# Fitting a nanobody to the PYHIN1 pyrin domain

How can a binder cover exposed hydrophobic side chains while accommodating the charged groups beside them? That is the problem posed by a largely helical site on the pyrin domain of human Pyrin and HIN domain-containing protein 1 (PYHIN1).

Target sequence: MANNYKKIVLLKGLEVINDYHFRIVKSLLSNDLKLNPKMKEEYDKIQIADLMEEKFPGDAGLGKLIEFFKEIPTLGDLAETLKREKLK

Starting binder, a 119-residue nanobody: ELQLVESGGGLVQAGGSLTVSCAASGDLSGVFLMGWSRQAPGKERELVAEIISDGTTNYADTVKGRFTISRDNAKNTLYLQMNSLKPEDTAMYYCAAWTLSGGRVRGHWGQGTQVTVSG

Computed backbone of the complex, before any changes:
Amino acid sequence: MANNYKKIVLLKGLEVINDYHFRIVKSLLSNDLKLNPKMKEEYDKIQIADLMEEKFPGDAGLGKLIEFFKEIPTLGDLAETLKREKLK
Amino acid sequence: ELQLVESGGGLVQAGGSLTVSCAASGDLSGVFLMGWSRQAPGKERELVAEIISDGTTNYADTVKGRFTISRDNAKNTLYLQMNSLKPEDTAMYYCAAWTLSGGRVRGHWGQGTQVTVSG
């Protein structure tokens, strides 16, 4: 169960968005993941998913992505997809 | 409170140029994304251009190469320079900003400025 949330975050969330949106997501997660400027520049989607699994209990990381994607322009459909995945 | 006021809209001939502006005031802390959207009569609002705090920009395919978004941080003003205008660019143009505060993302919108392109 807990490991399933990392796979959803990575494979259905982060891997689906382009580099532009990924830069936004890293910026939004900076305080929670304690990203310094070098980490924001260099960390890829896998490294961010690993950090999210480490820092967020249970499904909280997936919940954050859903809330961000709801508000970021053009990502609303992805937010709905993630909400459906979370419920499974 | 964050306030956004657009200006600079008007009537312009096809092939012409126009710059619209968005003056931002109030609490600008937490702004991570600003941009322009437009809405033509009978259509849904569509994204035109965005700029994030590191200066990276993103454009809709329909305006790429013709429009330029920029930001003057000293004046807290967002610009959209529109070149090679077409009648299809006729729309109300809205400035938007997104803030992160307390872990929550919120969108803020201006009232819009009308751009009309005649053939």
């Amino acid at each position: 169960m807990a490991n399933n949330y990392k796979k959803i975050v990575l494979l259905k969330g982060l891997e689906v968005i382009n580099d532009y949106h990924f830069r936004i997501v890293k910026s939004l997660l900076s305080n929670d993941l304690k990203l310094n400027p070098k980490m924001k520049e260099e960390y890829d989607k896998i490294q961010i998913a690993d950090l999210m699994e480490e820092k967020f209990p249970g499904d909280a990381g997936l919940g954050k992505l859903i809330e961000f994607f709801k508000e970021i322009p053009t990502l609303g459909d992805l937010a709905e997809t993630l909400k459906r995945e979370k419920l499974k | 409170e964050l306030q956004l006021v657009e200006s600079g809209g008007g009537l312009v001939q096809a092939g012409g140029s126009l710059t619209v502006s968005c003056a931002a005031s109030g609490d600008l802390s937490g702004v991570f994304l600003m941009g322009w959207s437009r809405q033509a009569p009978g259509k849904e609002r569509e994204l035109v251009a965005e700029i994030i705090s590191d200066g990276t920009t993103n454009y809709a395919d329909t305006v790429k190469g013709r429009f330029t978004i920029s930001r003057d941080n000293a004046k807290n003003t967002l610009y959209l320079q529109m070149n090679s205008l077409k009648p299809e660019d006729t729309a109300m143009y809205y400035c938007a900003a997104w803030t992160l505060s307390g872990g929550r993302v919120r969108g803020h919108w201006g009232q819009g400025t009308q751009v009309t392109v005649s053939g």

All structures and effects on binding are computed estimates, untested by experiment. Numbering runs sequentially along each chain and follows no antibody scheme. Mutations are always in the binder, and each mutant is compared with the incumbent, the best design so far.

## 1. Is p.Val105Ile harmful or helpful to the complex?

Prediction: Harmful. In CDR3, Val105 rests against target Leu28, Phe68 and Glu71, as does isoleucine. Binder Ile52 and Thr56 gain packing against target Arg23, but binder Trp98 loses its hydrogen bond to the target's Glu71 backbone. The added bulk may disturb that bond in this setting. The starting design stays.

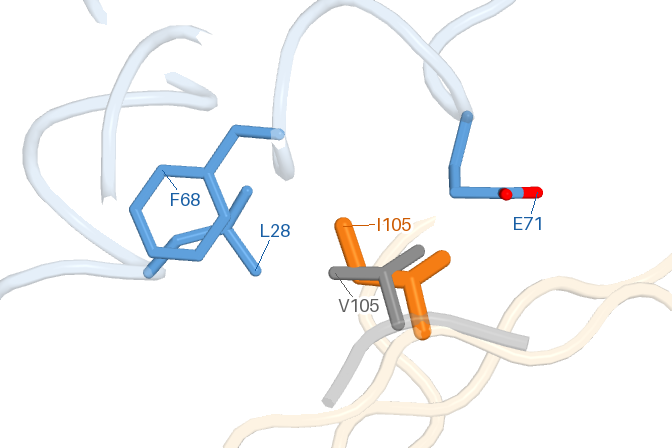
The p.Val105Ile site, with the old side chain gray, the new one orange, and target Leu28, Phe68 and Glu71 blue. Here and below, any dashes link polar atoms that lie close in one sampled model; a bond that most other predictions lack is treated as absent in the text.

## 2. Is p.Glu50Val + p.Thr56Met + p.Asn58Ile + p.Leu100Asp likely to harm binding?

Prediction: Yes, likely very harmful. In the incumbent's CDR2, Glu50 hydrogen-bonds to target Tyr20, Asn58 lies against that ring, and Thr56 hydrogen-bonds to target Arg23. Leu100 in CDR3 touches target Leu28. The mutant cannot be placed reliably, so its contacts are unknown. Removing polar partners and putting a charge beside leucine could both be costly, but no single mutation can be blamed.

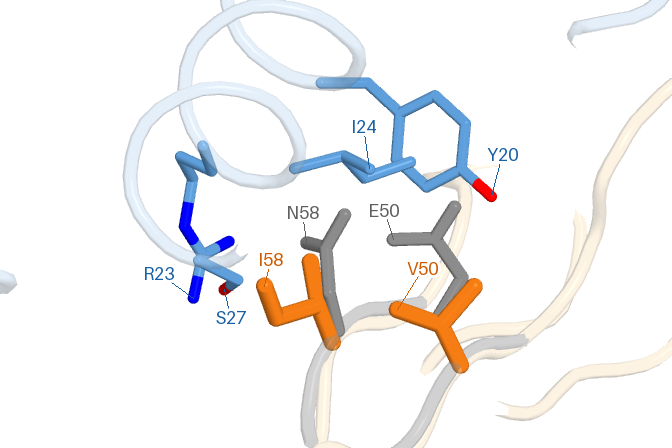
The p.Asn58Ile + p.Glu50Val sites with target Tyr20, Arg23, Ile24 and Ser27, the old binder overlaid on the new pose.

## 3. Does p.Ile52Met make this binder stickier?

Prediction: No, it is modelled as about equally sticky. Ile52 in CDR2 sits against target Tyr20 and Ile24. Flexible methionine keeps both and reaches target Arg23, while binder Arg104 gains a salt bridge to target Glu67. The extra contacts bring no clear advantage, and Ile52 stays.

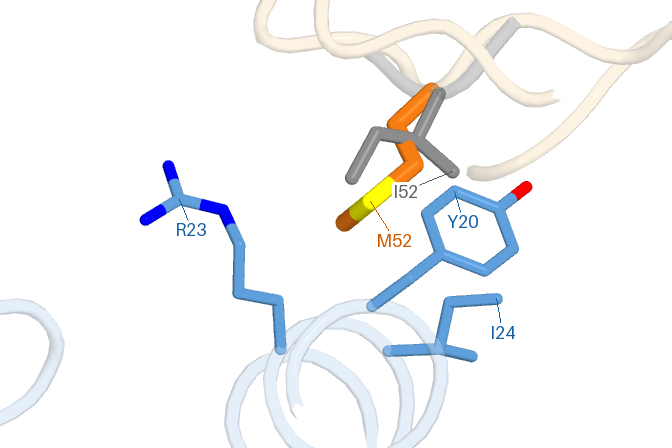
The p.Ile52Met site with target Tyr20, Arg23 and Ile24.

## 4. Would p.Leu33His + p.Ile52Met + p.Thr56Arg + p.Leu100Ile be preferred over the incumbent?

Prediction: No, the incumbent is expected to bind better. The pose shifts. In CDR1, His33 trades leucine's contact with target Ile24 for a hydrogen bond to target Tyr20. Binder Met52 also leaves Ile24, while binder Ile100 reaches it. Binder Arg56 forms a salt bridge with target Asp19 but brings positive charge near target Arg23, formerly threonine's partner.

Elsewhere, new polar contacts form with target Tyr20 and Glu71, yet binder Glu50 lets go of Tyr20 and binder Phe32 leaves target Leu28. Repulsion and these losses may outweigh the gains.

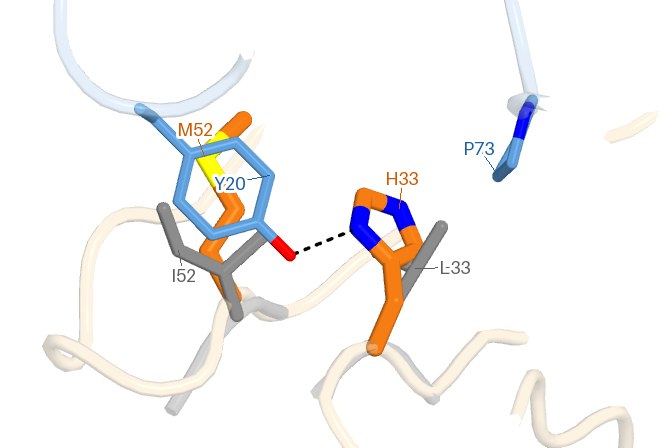
The p.Leu33His + p.Ile52Met sites with target Tyr20 and Pro73, the old binder overlaid on the new pose.

## 5. Does p.Gly107Ser compromise binding?

Prediction: It doesn't; it strengthens computed binding. Both glycine and serine at this CDR3 position only graze target Glu71, so contacts do not explain the gain. Serine may restrict the loop's flexibility. This mutant becomes the incumbent.

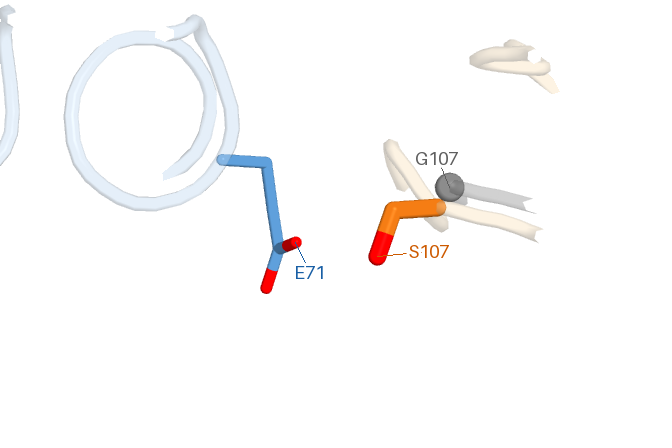
The p.Gly107Ser site with target Glu71.

## 6. With Ser107 in the binder, is p.Val105Ile harmful or helpful?

Prediction: Neither; roughly neutral. Isoleucine again keeps valine's target partners. Binder Trp98 loses packing against target Glu71, while framework Leu47 gains contact with target Pro73. No hydrogen bond is lost this time, which may explain the milder result. Val105 stays.

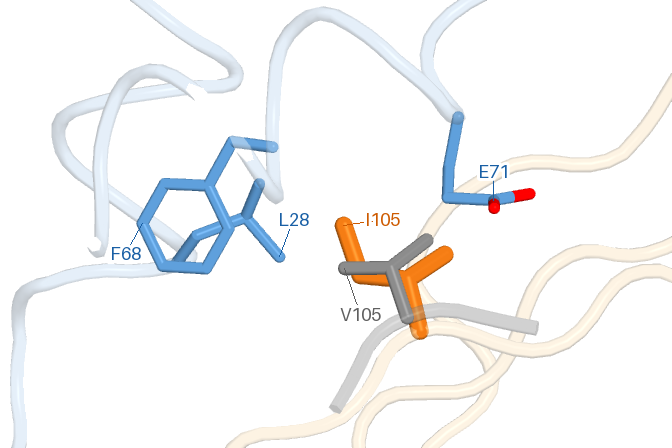
The p.Val105Ile site with target Leu28, Phe68 and Glu71.

## 7. Is p.Thr56Leu likely to harm binding?

Prediction: No, likely neutral. In this incumbent, Thr56 leans on target Tyr20, and leucine does likewise, suggesting that the hydroxyl is dispensable. Binder Leu47 picks up target Pro73 and Thr74 without evident benefit. The incumbent is unchanged.

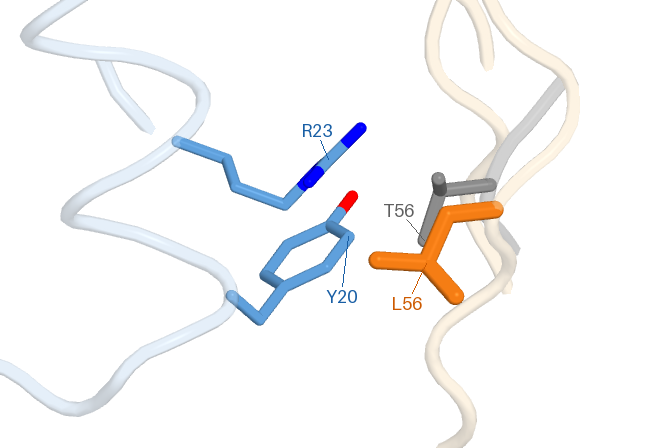
The p.Thr56Leu site with target Tyr20 and Arg23.

## 8. Does p.Asp54Gln make this binder stickier?

Prediction: No, it is modelled as far less sticky. Asp54 in CDR2 forms a salt bridge with target Arg23, whereas the longer, uncharged glutamine merely brushes target Ser27. New contacts from binder Leu47 to target Pro73 and Thr74 do not compensate. Aspartate's charge, its fit within the loop, or both may matter, and it stays.

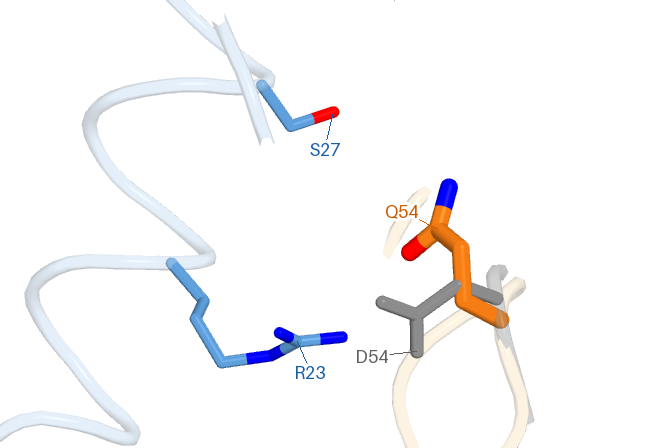
The p.Asp54Gln site with target Arg23 and Ser27.

## 9. Would p.Ile52Thr + p.Thr56Leu + p.Thr99Val + p.Val105Ile be preferred over the incumbent?

Prediction: Yes, it is expected to bind better. The smaller Thr52 still meets target Tyr20 and Ile24, while Leu56 keeps Tyr20 and adds target Arg23. Position 99 in CDR3 has no lasting target contact before or after, and Ile105 retains valine's partners.

The gain comes even though binder Asp54 loses its salt bridge and binder Trp98 its packing against target Glu71, so that bridge appears dispensable here. This comparison cannot apportion credit, and all four mutations carry forward.

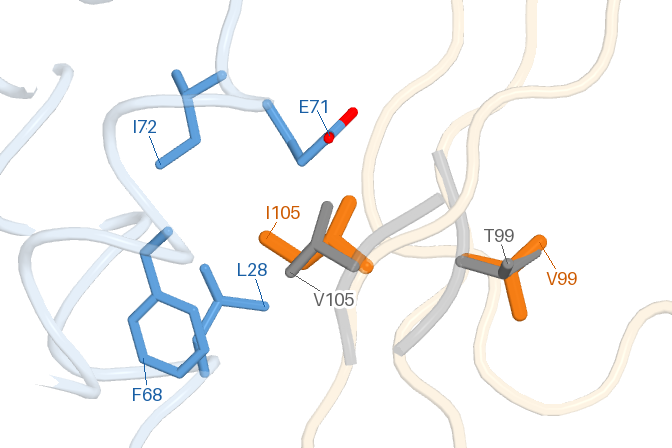
The p.Val105Ile + p.Thr99Val sites with target Leu28, Phe68, Glu71 and Ile72.

## 10. Does p.Phe32Leu + p.Leu33His + p.Asn58Phe + p.Arg104His compromise binding?

Prediction: Yes, computed binding is severely compromised. In the incumbent's CDR1, Phe32 covers target Ile24 and Leu28, and Leu33 meets target Pro73. Binder Asn58 touches target Tyr20, while binder Arg104 has no consistent partner. No dependable arrangement emerges for the mutant. Weakened hydrophobic packing in CDR1 is plausible but cannot be separated from the other changes. None is kept.

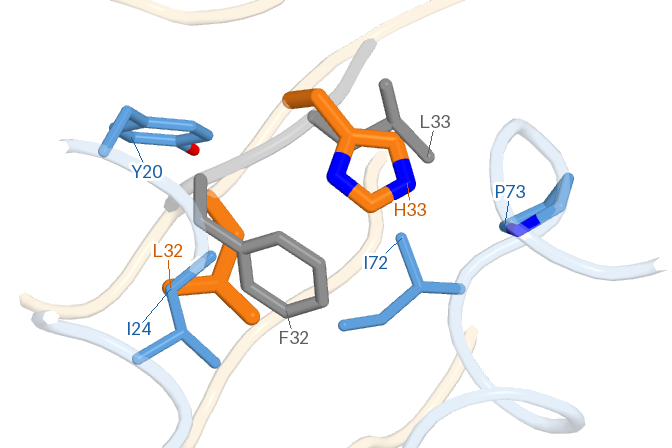
The p.Leu33His + p.Phe32Leu sites with target Tyr20, Ile24, Ile72 and Pro73, the old binder overlaid on the new pose.

## 11. Is p.Ile105Val harmful or helpful to the complex?

Prediction: Neither; about neutral. Valine touches target Leu28, Phe68 and Glu71 just as isoleucine does, and binder Trp98 regains packing against Glu71. Ile105 therefore seems unnecessary for the gain in mutant 9, though it remains in the incumbent.

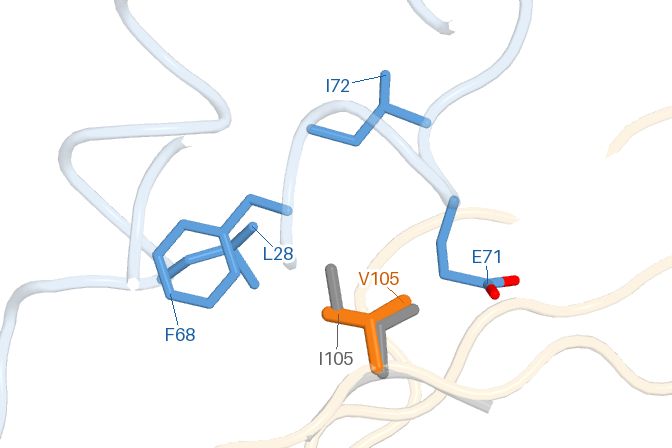
The p.Ile105Val site with target Leu28, Phe68, Glu71 and Ile72.

## 12. Is p.Phe32Tyr likely to harm binding?

Prediction: Yes, likely very harmful. Either ring lies against target Ile24 and Leu28, and binder Trp98 even recovers packing against target Glu71. The contacts do not explain the loss, though tyrosine's hydroxyl may be costly to bury against nonpolar side chains. Phe32 stays.

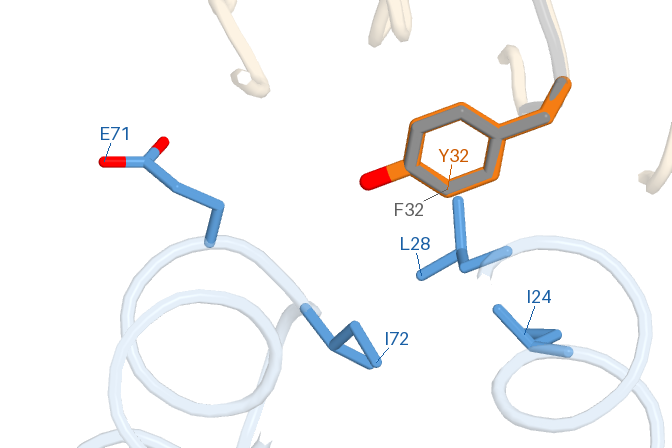
The p.Phe32Tyr site with target Ile24, Leu28, Glu71 and Ile72.

## 13. Does p.Leu100Phe make this binder stickier?

Prediction: Yes, it is modelled as slightly stickier. Phenylalanine preserves leucine's contact with target Leu28 and extends to target Phe68. The larger ring probably covers this hydrophobic patch more fully. Phe100 joins the incumbent.

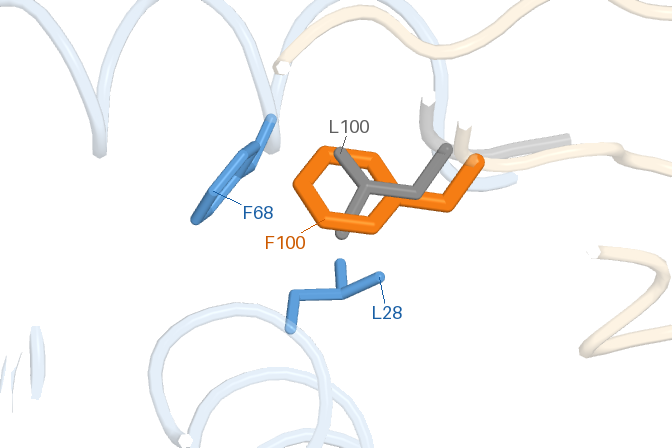
The p.Leu100Phe site with target Leu28 and Phe68.

## 14. Would p.Thr52Ile be preferred over the incumbent?

Prediction: No, the incumbent is expected to bind better. Both side chains meet target Tyr20 and Ile24, and the mutant fares worse despite restoring the salt bridge from binder Asp54 to target Arg23. Contacts alone leave this unexplained. A smaller, more polar residue may suit the position, suggesting that Thr52 contributes to the gain in mutant 9.

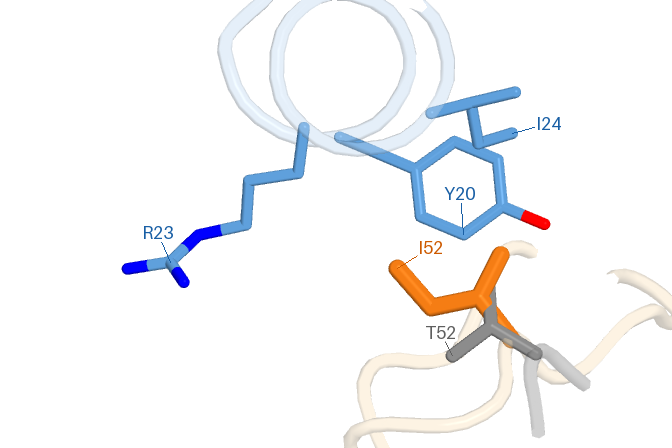
The p.Thr52Ile site with target Tyr20, Arg23 and Ile24.

## What does this target want from a binder?

The best design is mutant 13, predicted to bind far better than the start, with a confidently modelled interface. It carries p.Ile52Thr + p.Thr56Leu + p.Thr99Val + p.Leu100Phe + p.Val105Ile + p.Gly107Ser.

Final sequence: ELQLVESGGGLVQAGGSLTVSCAASGDLSGVFLMGWSRQAPGKERELVAEITSDGLTNYADTVKGRFTISRDNAKNTLYLQMNSLKPEDTAMYYCAAWVFSGGRIRSHWGQGTQVTVSG

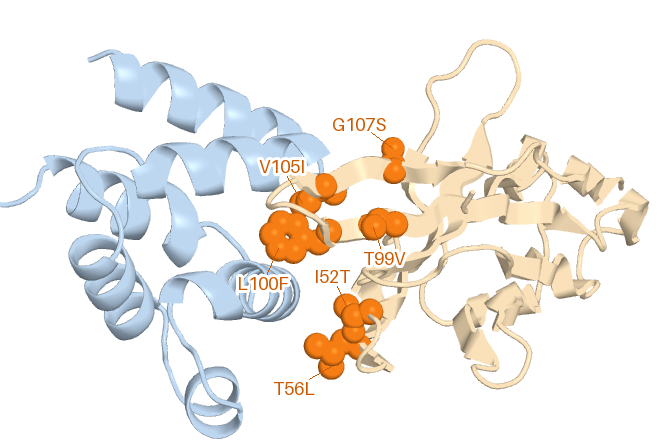
The whole final complex, with the target pale blue, the binder pale orange, and side chains that differ from the start as orange spheres.

The predictions favor nonpolar cover over target Ile24, Leu28 and Phe68, supplied by binder Phe32, Phe100 and either isoleucine or valine at 105. Binder Leu33 and Trp98 rest on target Pro73, and Trp98 hydrogen-bonds to the target's Glu71 backbone.

Around target Tyr20, they favor mixed chemistry: a hydrogen bond from binder Glu50, a small Thr52, and packing from Leu56 and Asn58. They also prefer serine to glycine at binder position 107, and aspartate to glutamine at 54, although the best design lacks that aspartate's salt bridge.

They argue against tyrosine at binder position 32. Less certainly, since the evidence comes from combined mutations, they discourage histidine at 33, positive charge beside target Arg23 and negative charge against target Leu28.